The target is [ribosomal protein bS18]-alanine N-acetyltransferase from Bacillota.

Target sequence: MLLQDLDQVLQVERRAFTAPWSRAAFLGELVENKLARYVVAELDGRVVGYGGLWLILDEGHVTNIAVDPDYRGRKLGDKLLRTLMSLCAANGGRKMTLEVRVSNTVAQNLYRKYGFERVGLRKGYYTDNKEDAIIMWVDLPPMDRVTAGGELI

Starting nanobody, numbered sequentially: QVQLQESGGGLVQAGGSLRLSCAASGRTSSLLAMGWFRQAPGKEREFVAAIFLKVGYTNYADSVKGRFTISRDNAKNTVYLQMNSLKPEDTAVYYCAAKEGAVRAPEYDYWGQGTQVTVSS

In silico complex, binder last:
Amino acid sequence: MLLQDLDQVLQVERRAFTAPWSRAAFLGELVENKLARYVVAELDGRVVGYGGLWLILDEGHVTNIAVDPDYRGRKLGDKLLRTLMSLCAANGGRKMTLEVRVSNTVAQNLYRKYGFERVGLRKGYYTDNKEDAIIMWVDLPPMDRVTAGGELI
Amino acid sequence: QVQLQESGGGLVQAGGSLRLSCAASGRTSSLLAMGWFRQAPGKEREFVAAIFLKVGYTNYADSVKGRFTISRDNAKNTVYLQMNSLKPEDTAVYYCAAKEGAVRAPEYDYWGQGTQVTVSS
Repeated sequence: MLLQDLDQVLQVERRAFTAPWSRAAFLGELVENKLARYVVAELDGRVVGYGGLWLILDEGHVTNIAVDPDYRGRKLGDKLLRTLMSLCAANGGRKMTLEVRVSNTVAQNLYRKYGFERVGLRKGYYTDNKEDAIIMWVDLPPMDRVTAGGELI
Repeated sequence: QVQLQESGGGLVQAGGSLRLSCAASGRTSSLLAMGWFRQAPGKEREFVAAIFLKVGYTNYADSVKGRFTISRDNAKNTVYLQMNSLKPEDTAVYYCAAKEGAVRAPEYDYWGQGTQVTVSS
């Protein structure tokens, strides 16, 4: 994700979420937060999704995965997750974590497909409706073991 | 499930120094970052400084760079804000905040009650 992508990223954000991040919040993540890594999904030169994480020691902490509602059902969320997992592993990450709404069974199923497991719950975590968050973790094998074992990239 | 307690606010003359403390209690092992925000009367709350607790990486608002220093004592679950060369425009209620999960990265999850800092000319 580059600064020049930001207008299109904001358009995806406003379409995907009822409480979207501000332009200033994205600028802080892109310019000031050296732990942050963000990627975009492009289709025909258009930004149609994005994802990001914070890399803290050997841990990737997912900040968001978002897809434009008009482009759902094309496995763009799947591609974004795989890209973030590869980026985390390539930067010395050995595990990843995320939070997901208890009601978001589609996202939970995607995360389980890639080996994420539920390890806990944060009650009332989401401020908009006080929904609980499921905490999920996955272990990432070292890159040399991934090529030998045929495991996640 | 995390409680934040600020201390160290008060009245100080312009050019003076003050040190704020914020002690975290409860389920603190999952905290990723702690920071300081401030709100002057009639103004919106603004970011001051933050520290990522496990790696020590710091971030500052432009208005305080070179004057304020955030630091941590992980053994005490405490962060400090050393405020030097204080100006009347630094007068505000200072809030400690903490971030537990990276989801909704720009929003902090826990907040203290605030401590008043008043800088007289």

None of these binders has been made or tested, and all structures and binding effects are computed predictions.

Round 1 puts tyrosine in place of Phe52 in the binder's CDR2 and glutamate in place of Ala102 in CDR3. Phe52 rests against the target's Asn33, Leu35 and Trp54, and Ala102 against its Trp54, His61 and Thr63. The pair is predicted to impair binding severely, and no reliable bound structure emerges. Burying a charge where a methyl group sat could be costly, though the added hydroxyl may also matter. The starting design remains the current lead.

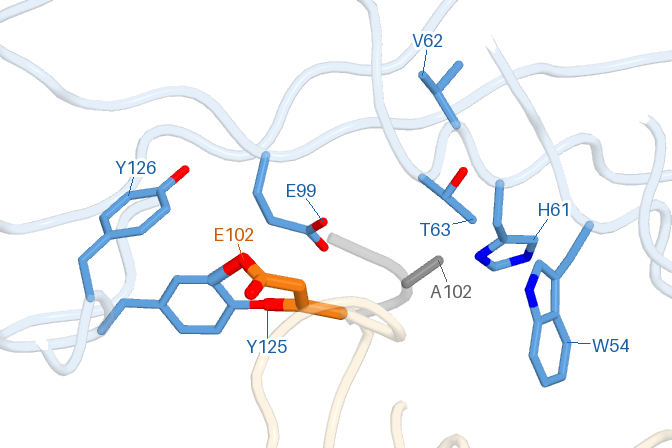
Glutamate in place of Ala102, with the old side chain gray, the new one orange, and target residues including Trp54, His61 and Thr63 blue. Here and below, any dashes link polar atoms that lie close in one sampled model; only those that persist from model to model count as bonds in the text.

Round 2 tries lysine in place of the binder's Val103, which touches the target's Glu99. Predicted binding is essentially unchanged. The lysine hydrogen bonds to target Asn64 and lies along Glu99, Tyr125 and Tyr126, with backbone hydrogen bonds to Glu99 and Tyr125. Meanwhile, binder Asp109 loses contact with Tyr125. That loss, or the cost of stripping water from the lysine, may cancel the gains. The edit is not kept.

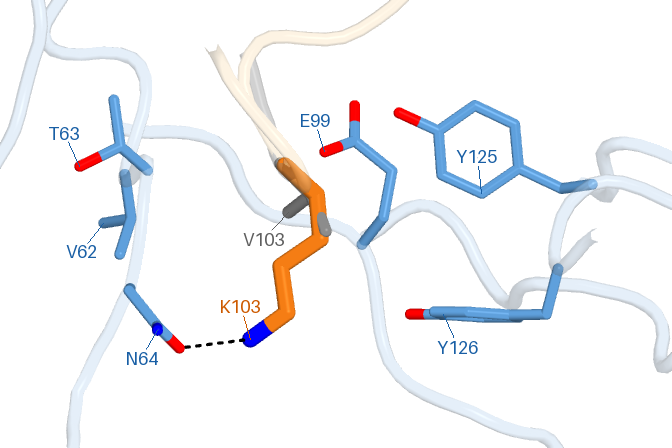
Lysine in place of Val103, near target Asn64, Glu99, Tyr125 and Tyr126.

Round 3 combines proline in place of Leu32 in CDR1 with tyrosine in place of Val55 in CDR2. Leu32 contacts the target's Trp54, Ile56 and His61, while Val55 meets its Leu57. This is a much poorer predicted binder than the current lead, with an uncertain placement. Proline may distort CDR1, or tyrosine may fit badly in the valine's space. Both are dropped.

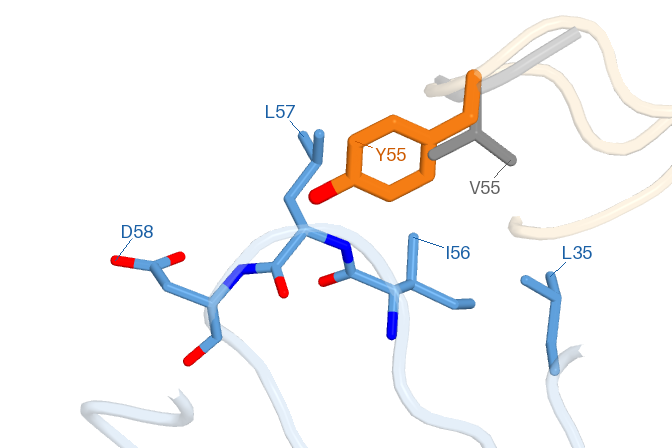
Tyrosine in place of Val55, overlaid on the earlier design's pose near target Leu35, Ile56 and Leu57.

Round 4 brings tryptophan in place of Lys99 and leucine in place of Ala105, both in CDR3. Each original residue touches the target's Trp54, and Ala105 also meets its Trp21 and Thr63. Together the edits are predicted to diminish binding sharply, so neither stays. The variant has no dependable position on the target. Two bulkier side chains around the same tryptophan could cause crowding.

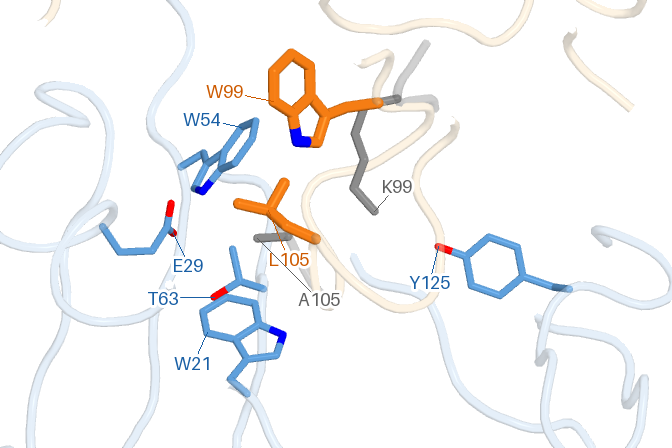
Tryptophan in place of Lys99 and leucine in place of Ala105, with target Trp21, Glu29, Trp54 and Thr63.

In round 5 the binder gets arginine in place of Lys54 and proline in place of Arg104. Lys54 lies against target Ile56 and forms a salt bridge with Glu59, whereas Arg104 only grazes target Trp21 and Thr63. The result is a far poorer predicted binder with no trustworthy bound arrangement, and it is discarded. Arginine preserves the charge at 54, so I suspect the proline, which restricts the CDR3 backbone and removes an amide hydrogen.

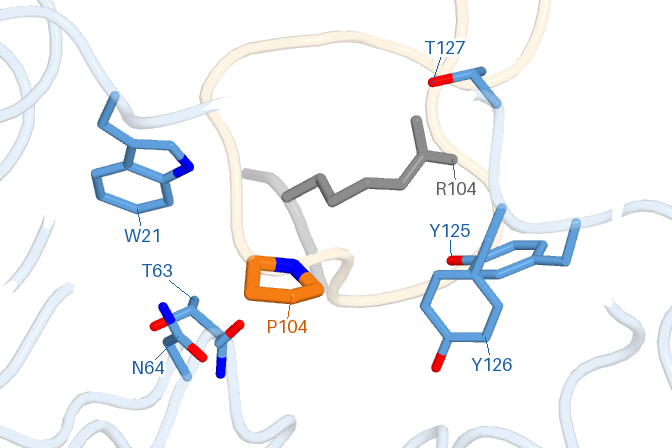
Proline in place of Arg104, near target Trp21, Thr63 and Asn64.

Round 6 tests leucine in place of Lys99 and glutamine in place of Gly101. The binder's Lys99 leans on target Trp54, and the Gly101 backbone hydrogen bonds to target Tyr125. These edits are predicted to impair binding heavily and are set aside. No credible complex shows why. Leucine may be a poor substitute for the flexible lysine, or glutamine too long for this spot.

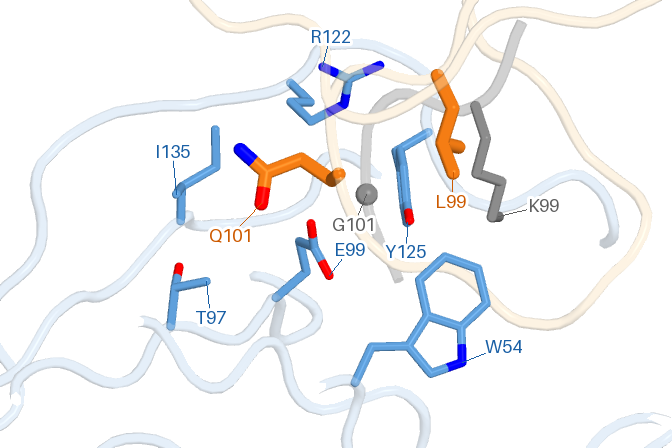
Leucine in place of Lys99 and glutamine in place of Gly101, with target Trp54, Glu99, Arg122 and Tyr125.

Round 7 puts tyrosine in place of Val103, the binder residue touching target Glu99. This edit is predicted to improve binding, and the variant becomes the current lead. The ring settles against the target's Tyr125 and Tyr126, while binder Ala105 picks up a contact with target Glu29. Lysine reached those tyrosines too, so the advantage probably comes from offering them a broad, uncharged aromatic face.

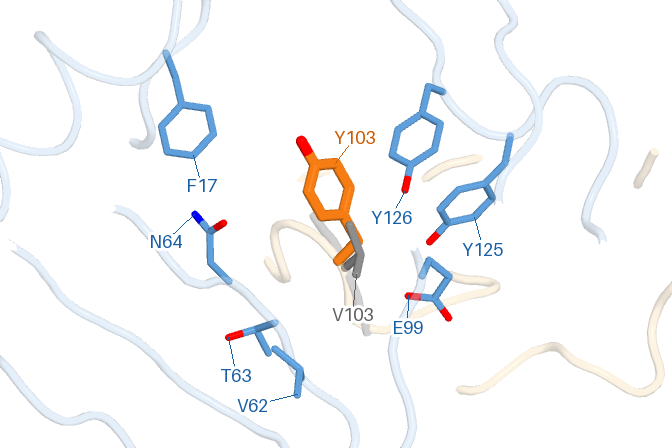
Tyrosine in place of Val103, near target Glu99, Tyr125 and Tyr126.

Round 8 adds glutamate in place of Gly101 and isoleucine in place of Pro106 to the Tyr103 design. Here Gly101 only brushes the target's Glu99, Arg122 and Tyr125, and Pro106 sits against its Trp21 and Ala25. The combination is predicted to diminish binding greatly, leaving the binding mode unresolved. The new glutamate might repel target Glu99, and the branched isoleucine might disturb the loop. The current lead stands.

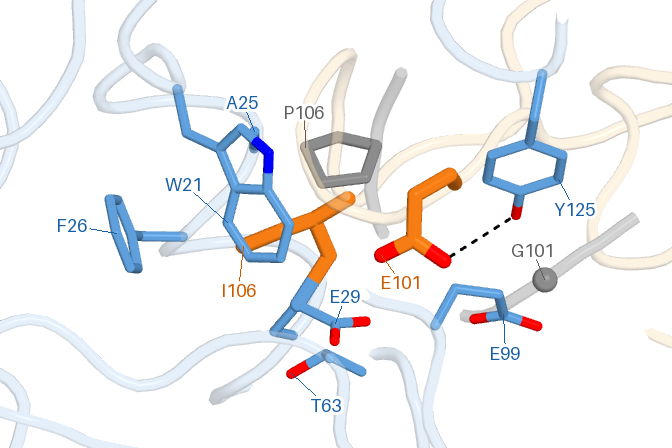
Glutamate in place of Gly101 and isoleucine in place of Pro106, with target Trp21, Ala25, Glu99 and Tyr125.

Round 9 has proline in place of Tyr103 and tyrosine in place of Glu107. The binder's Tyr103 nestles against target Tyr125 and Tyr126, while Glu107 makes only slight contact with target Ala19 and Trp21. Out comes a much poorer predicted binder that cannot be placed with certainty. Losing the ring at 103 and constraining the backbone is a plausible cause, although the edit at 107 may contribute. Neither carries forward.

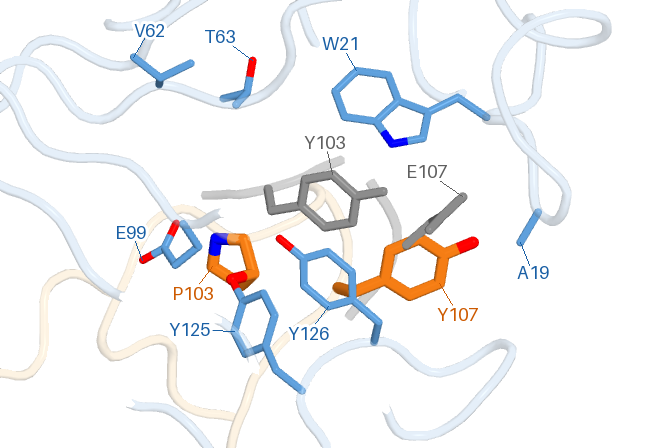
Proline in place of Tyr103 and tyrosine in place of Glu107, with target Ala19, Trp21, Tyr125 and Tyr126.

Round 10 pairs arginine in place of Lys54 with serine in place of Gly101. In the current lead, Lys54 touches target Ile56 but lacks its earlier salt bridge, and Gly101 skims target Glu99, Arg122 and Tyr125. The pair is predicted to boost binding, and both edits join the current lead. Arg54 stays against Ile56 and forms a salt bridge with Glu59. Ser101 hydrogen bonds to target Glu99, and binder Asp109 to Tyr125. Arginine's reach and serine's compact hydroxyl both seem suited to their acidic partners, though the credit cannot be divided. The result also strengthens the suspicion against proline in round 5.

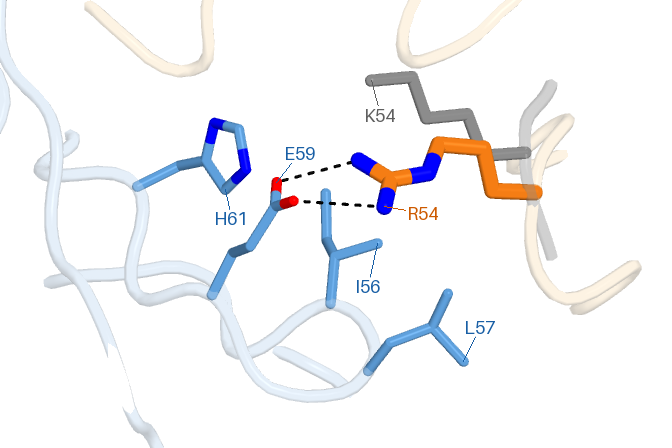
Arginine in place of Lys54, near target Ile56, Glu59 and His61.

Round 11 uses threonine in place of Arg104 and valine in place of Pro106. The binder's Arg104 now forms a salt bridge with target Glu13, lies against Phe17 and Trp21, and hydrogen bonds to the Ala19 backbone. Its own backbone bonds to that of Thr63. Pro106 still meets target Trp21 and Ala25. The edits are predicted to impair binding drastically, and no convincing complex forms. Threonine has neither arginine's length nor its charge, which could explain this, but the valine may share the blame. Both are rejected.

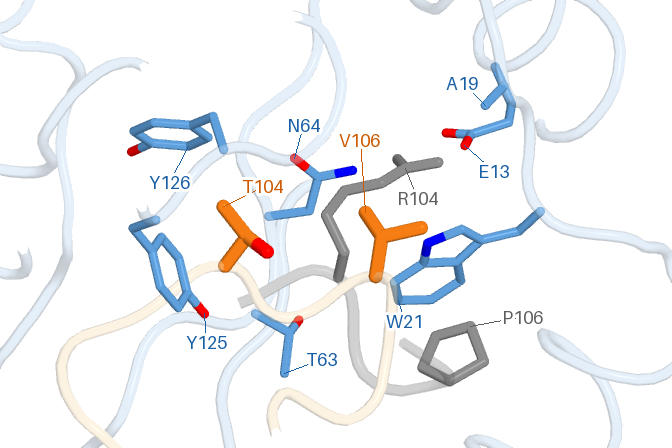
Threonine in place of Arg104 and valine in place of Pro106, overlaid on the earlier design's pose with target Glu13, Ala19, Trp21 and Thr63.

Round 12 introduces valine in place of Ala33 in CDR1 and phenylalanine in place of Pro106. Ala33 has no consistent target contact, and Pro106 touches target Trp21 and Ala25. This variant is a better predicted binder and takes over as the current lead. Val33 reaches target Trp54, and Phe106 rests on Ala25. Binder Tyr57 gains a contact with target Asn33 and hydrogen bonds to the Glu32 and Lys34 backbones. In exchange, binder Leu32 lets go of Trp54, and Ala105 of Glu29 and Thr63. Added hydrophobic surface and a slight reseating may explain the gain, but neither edit is tested alone.

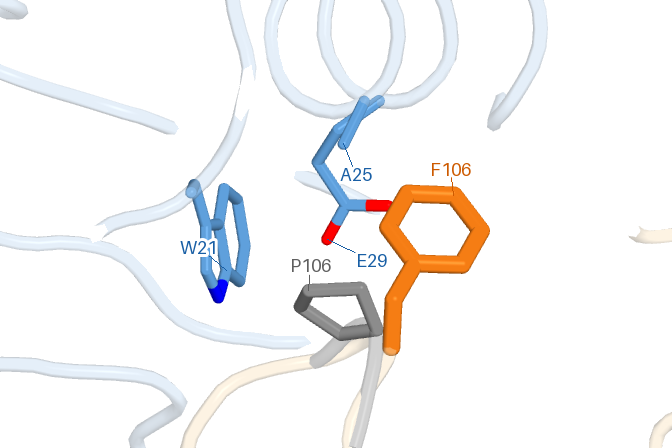
Phenylalanine in place of Pro106, near target Trp21, Ala25 and Glu29.

Round 13 tries histidine in place of the binder's Arg54, the salt bridge partner of target Glu59. The edit is predicted to diminish binding and is not kept. His54 finds no lasting contact. Binder Ala105 regains target Glu29, but Glu100 no longer nestles against target Arg122. Being shorter and mostly neutral, histidine probably cannot replace the charge pairing.

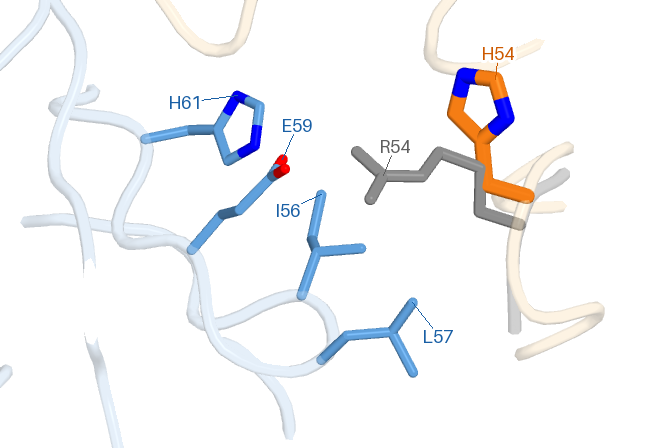
Histidine in place of Arg54, near target Ile56, Leu57 and Glu59.

Round 14 combines serine in place of Arg54 with proline in place of Tyr103. The original residues engage target Glu59 and the Tyr125 and Tyr126 pair, respectively. This is a far poorer predicted binder, so the current lead holds. Ser54 scarcely reaches target Ile56, and Pro103 touches Glu99 instead of the tyrosines. Binder Leu32 returns to target Trp54, but CDR3 loosens: Glu100 slips from Arg122, Ser101 loses its hydrogen bond to Glu99, and Arg104 leaves Phe17. Giving up both the salt bridge and the aromatic contact likely accounts for the large drop.

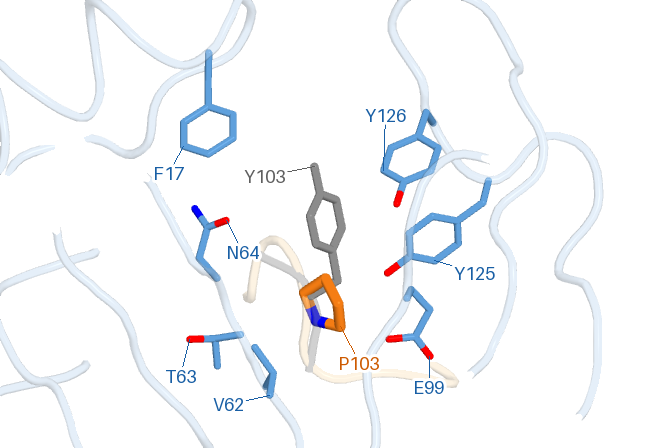
Proline in place of Tyr103, near target Phe17, Glu99, Tyr125 and Tyr126.

Round 15 puts tyrosine in place of Arg54, the binder residue paired with target Glu59. It is predicted to impair binding and is dropped. Tyr54 only brushes target Ile56. Binder Leu32 and Ala105 recover contacts with target Trp54 and Glu29, respectively, while Glu100 loses its close fit against Arg122. As with histidine, a ring seems a poor substitute for a long, positive side chain.

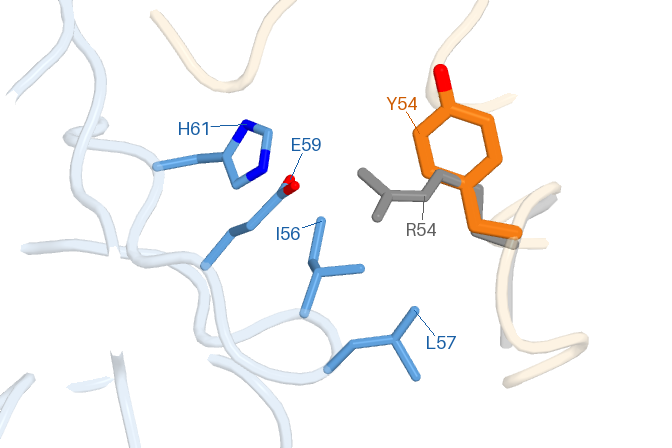
Tyrosine in place of Arg54, near target Ile56, Glu59 and His61.

The best design overall is the one from round 12, carrying Val33, Arg54, Ser101, Tyr103 and Phe106. It is a far better predicted binder than the starting nanobody, with a confidently modelled interface.

Final sequence: QVQLQESGGGLVQAGGSLRLSCAASGRTSSLLVMGWFRQAPGKEREFVAAIFLRVGYTNYADSVKGRFTISRDNAKNTVYLQMNSLKPEDTAVYYCAAKESAYRAFEYDYWGQGTQVTVSS

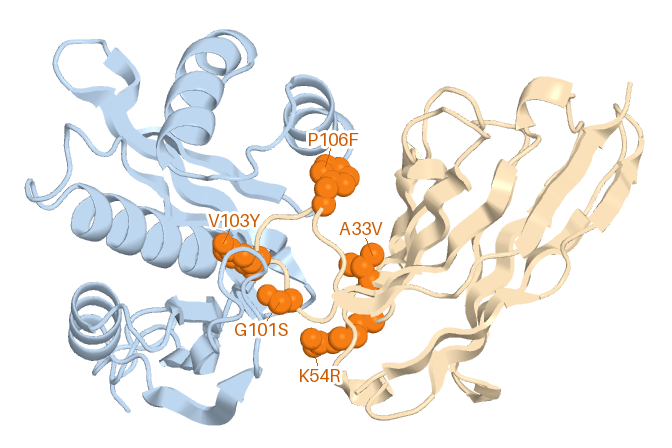
The final complex, with the target pale blue, the binder pale orange, and side chains that differ from the start shown as orange spheres.

For this target, the predictions favor close nonpolar contact around its Trp54, supplied by binder Val33, Phe52, the chain of Lys99, and the small Ala102 and Ala105. Binder Leu32, Val55 and Tyr57 extend the coverage to target Ile56, Leu57 and Leu35. They also favor an aromatic ring at binder position 103 against target Tyr125 and Tyr126, and accommodate phenylalanine at 106 over target Ala25.

Around that core, the modelled interface relies on matched polar groups. Binder Arg54 pairs with target Glu59, Arg104 with Glu13, Glu100 with Arg122, and Ser101 with Glu99. In the framework, Lys65 pairs with target Glu32, though binder Asp62 puts a like charge nearby.

The clearest thing to avoid is losing the positive charge at binder position 54. The predictions also disfavor proline at 32, 103 or 104, threonine at 104, long side chains at 101, extra bulk at 102 or 105, replacing Lys99 with a hydrophobic residue, and valine or isoleucine at 106. Those warnings all come from paired edits, so each is tentative.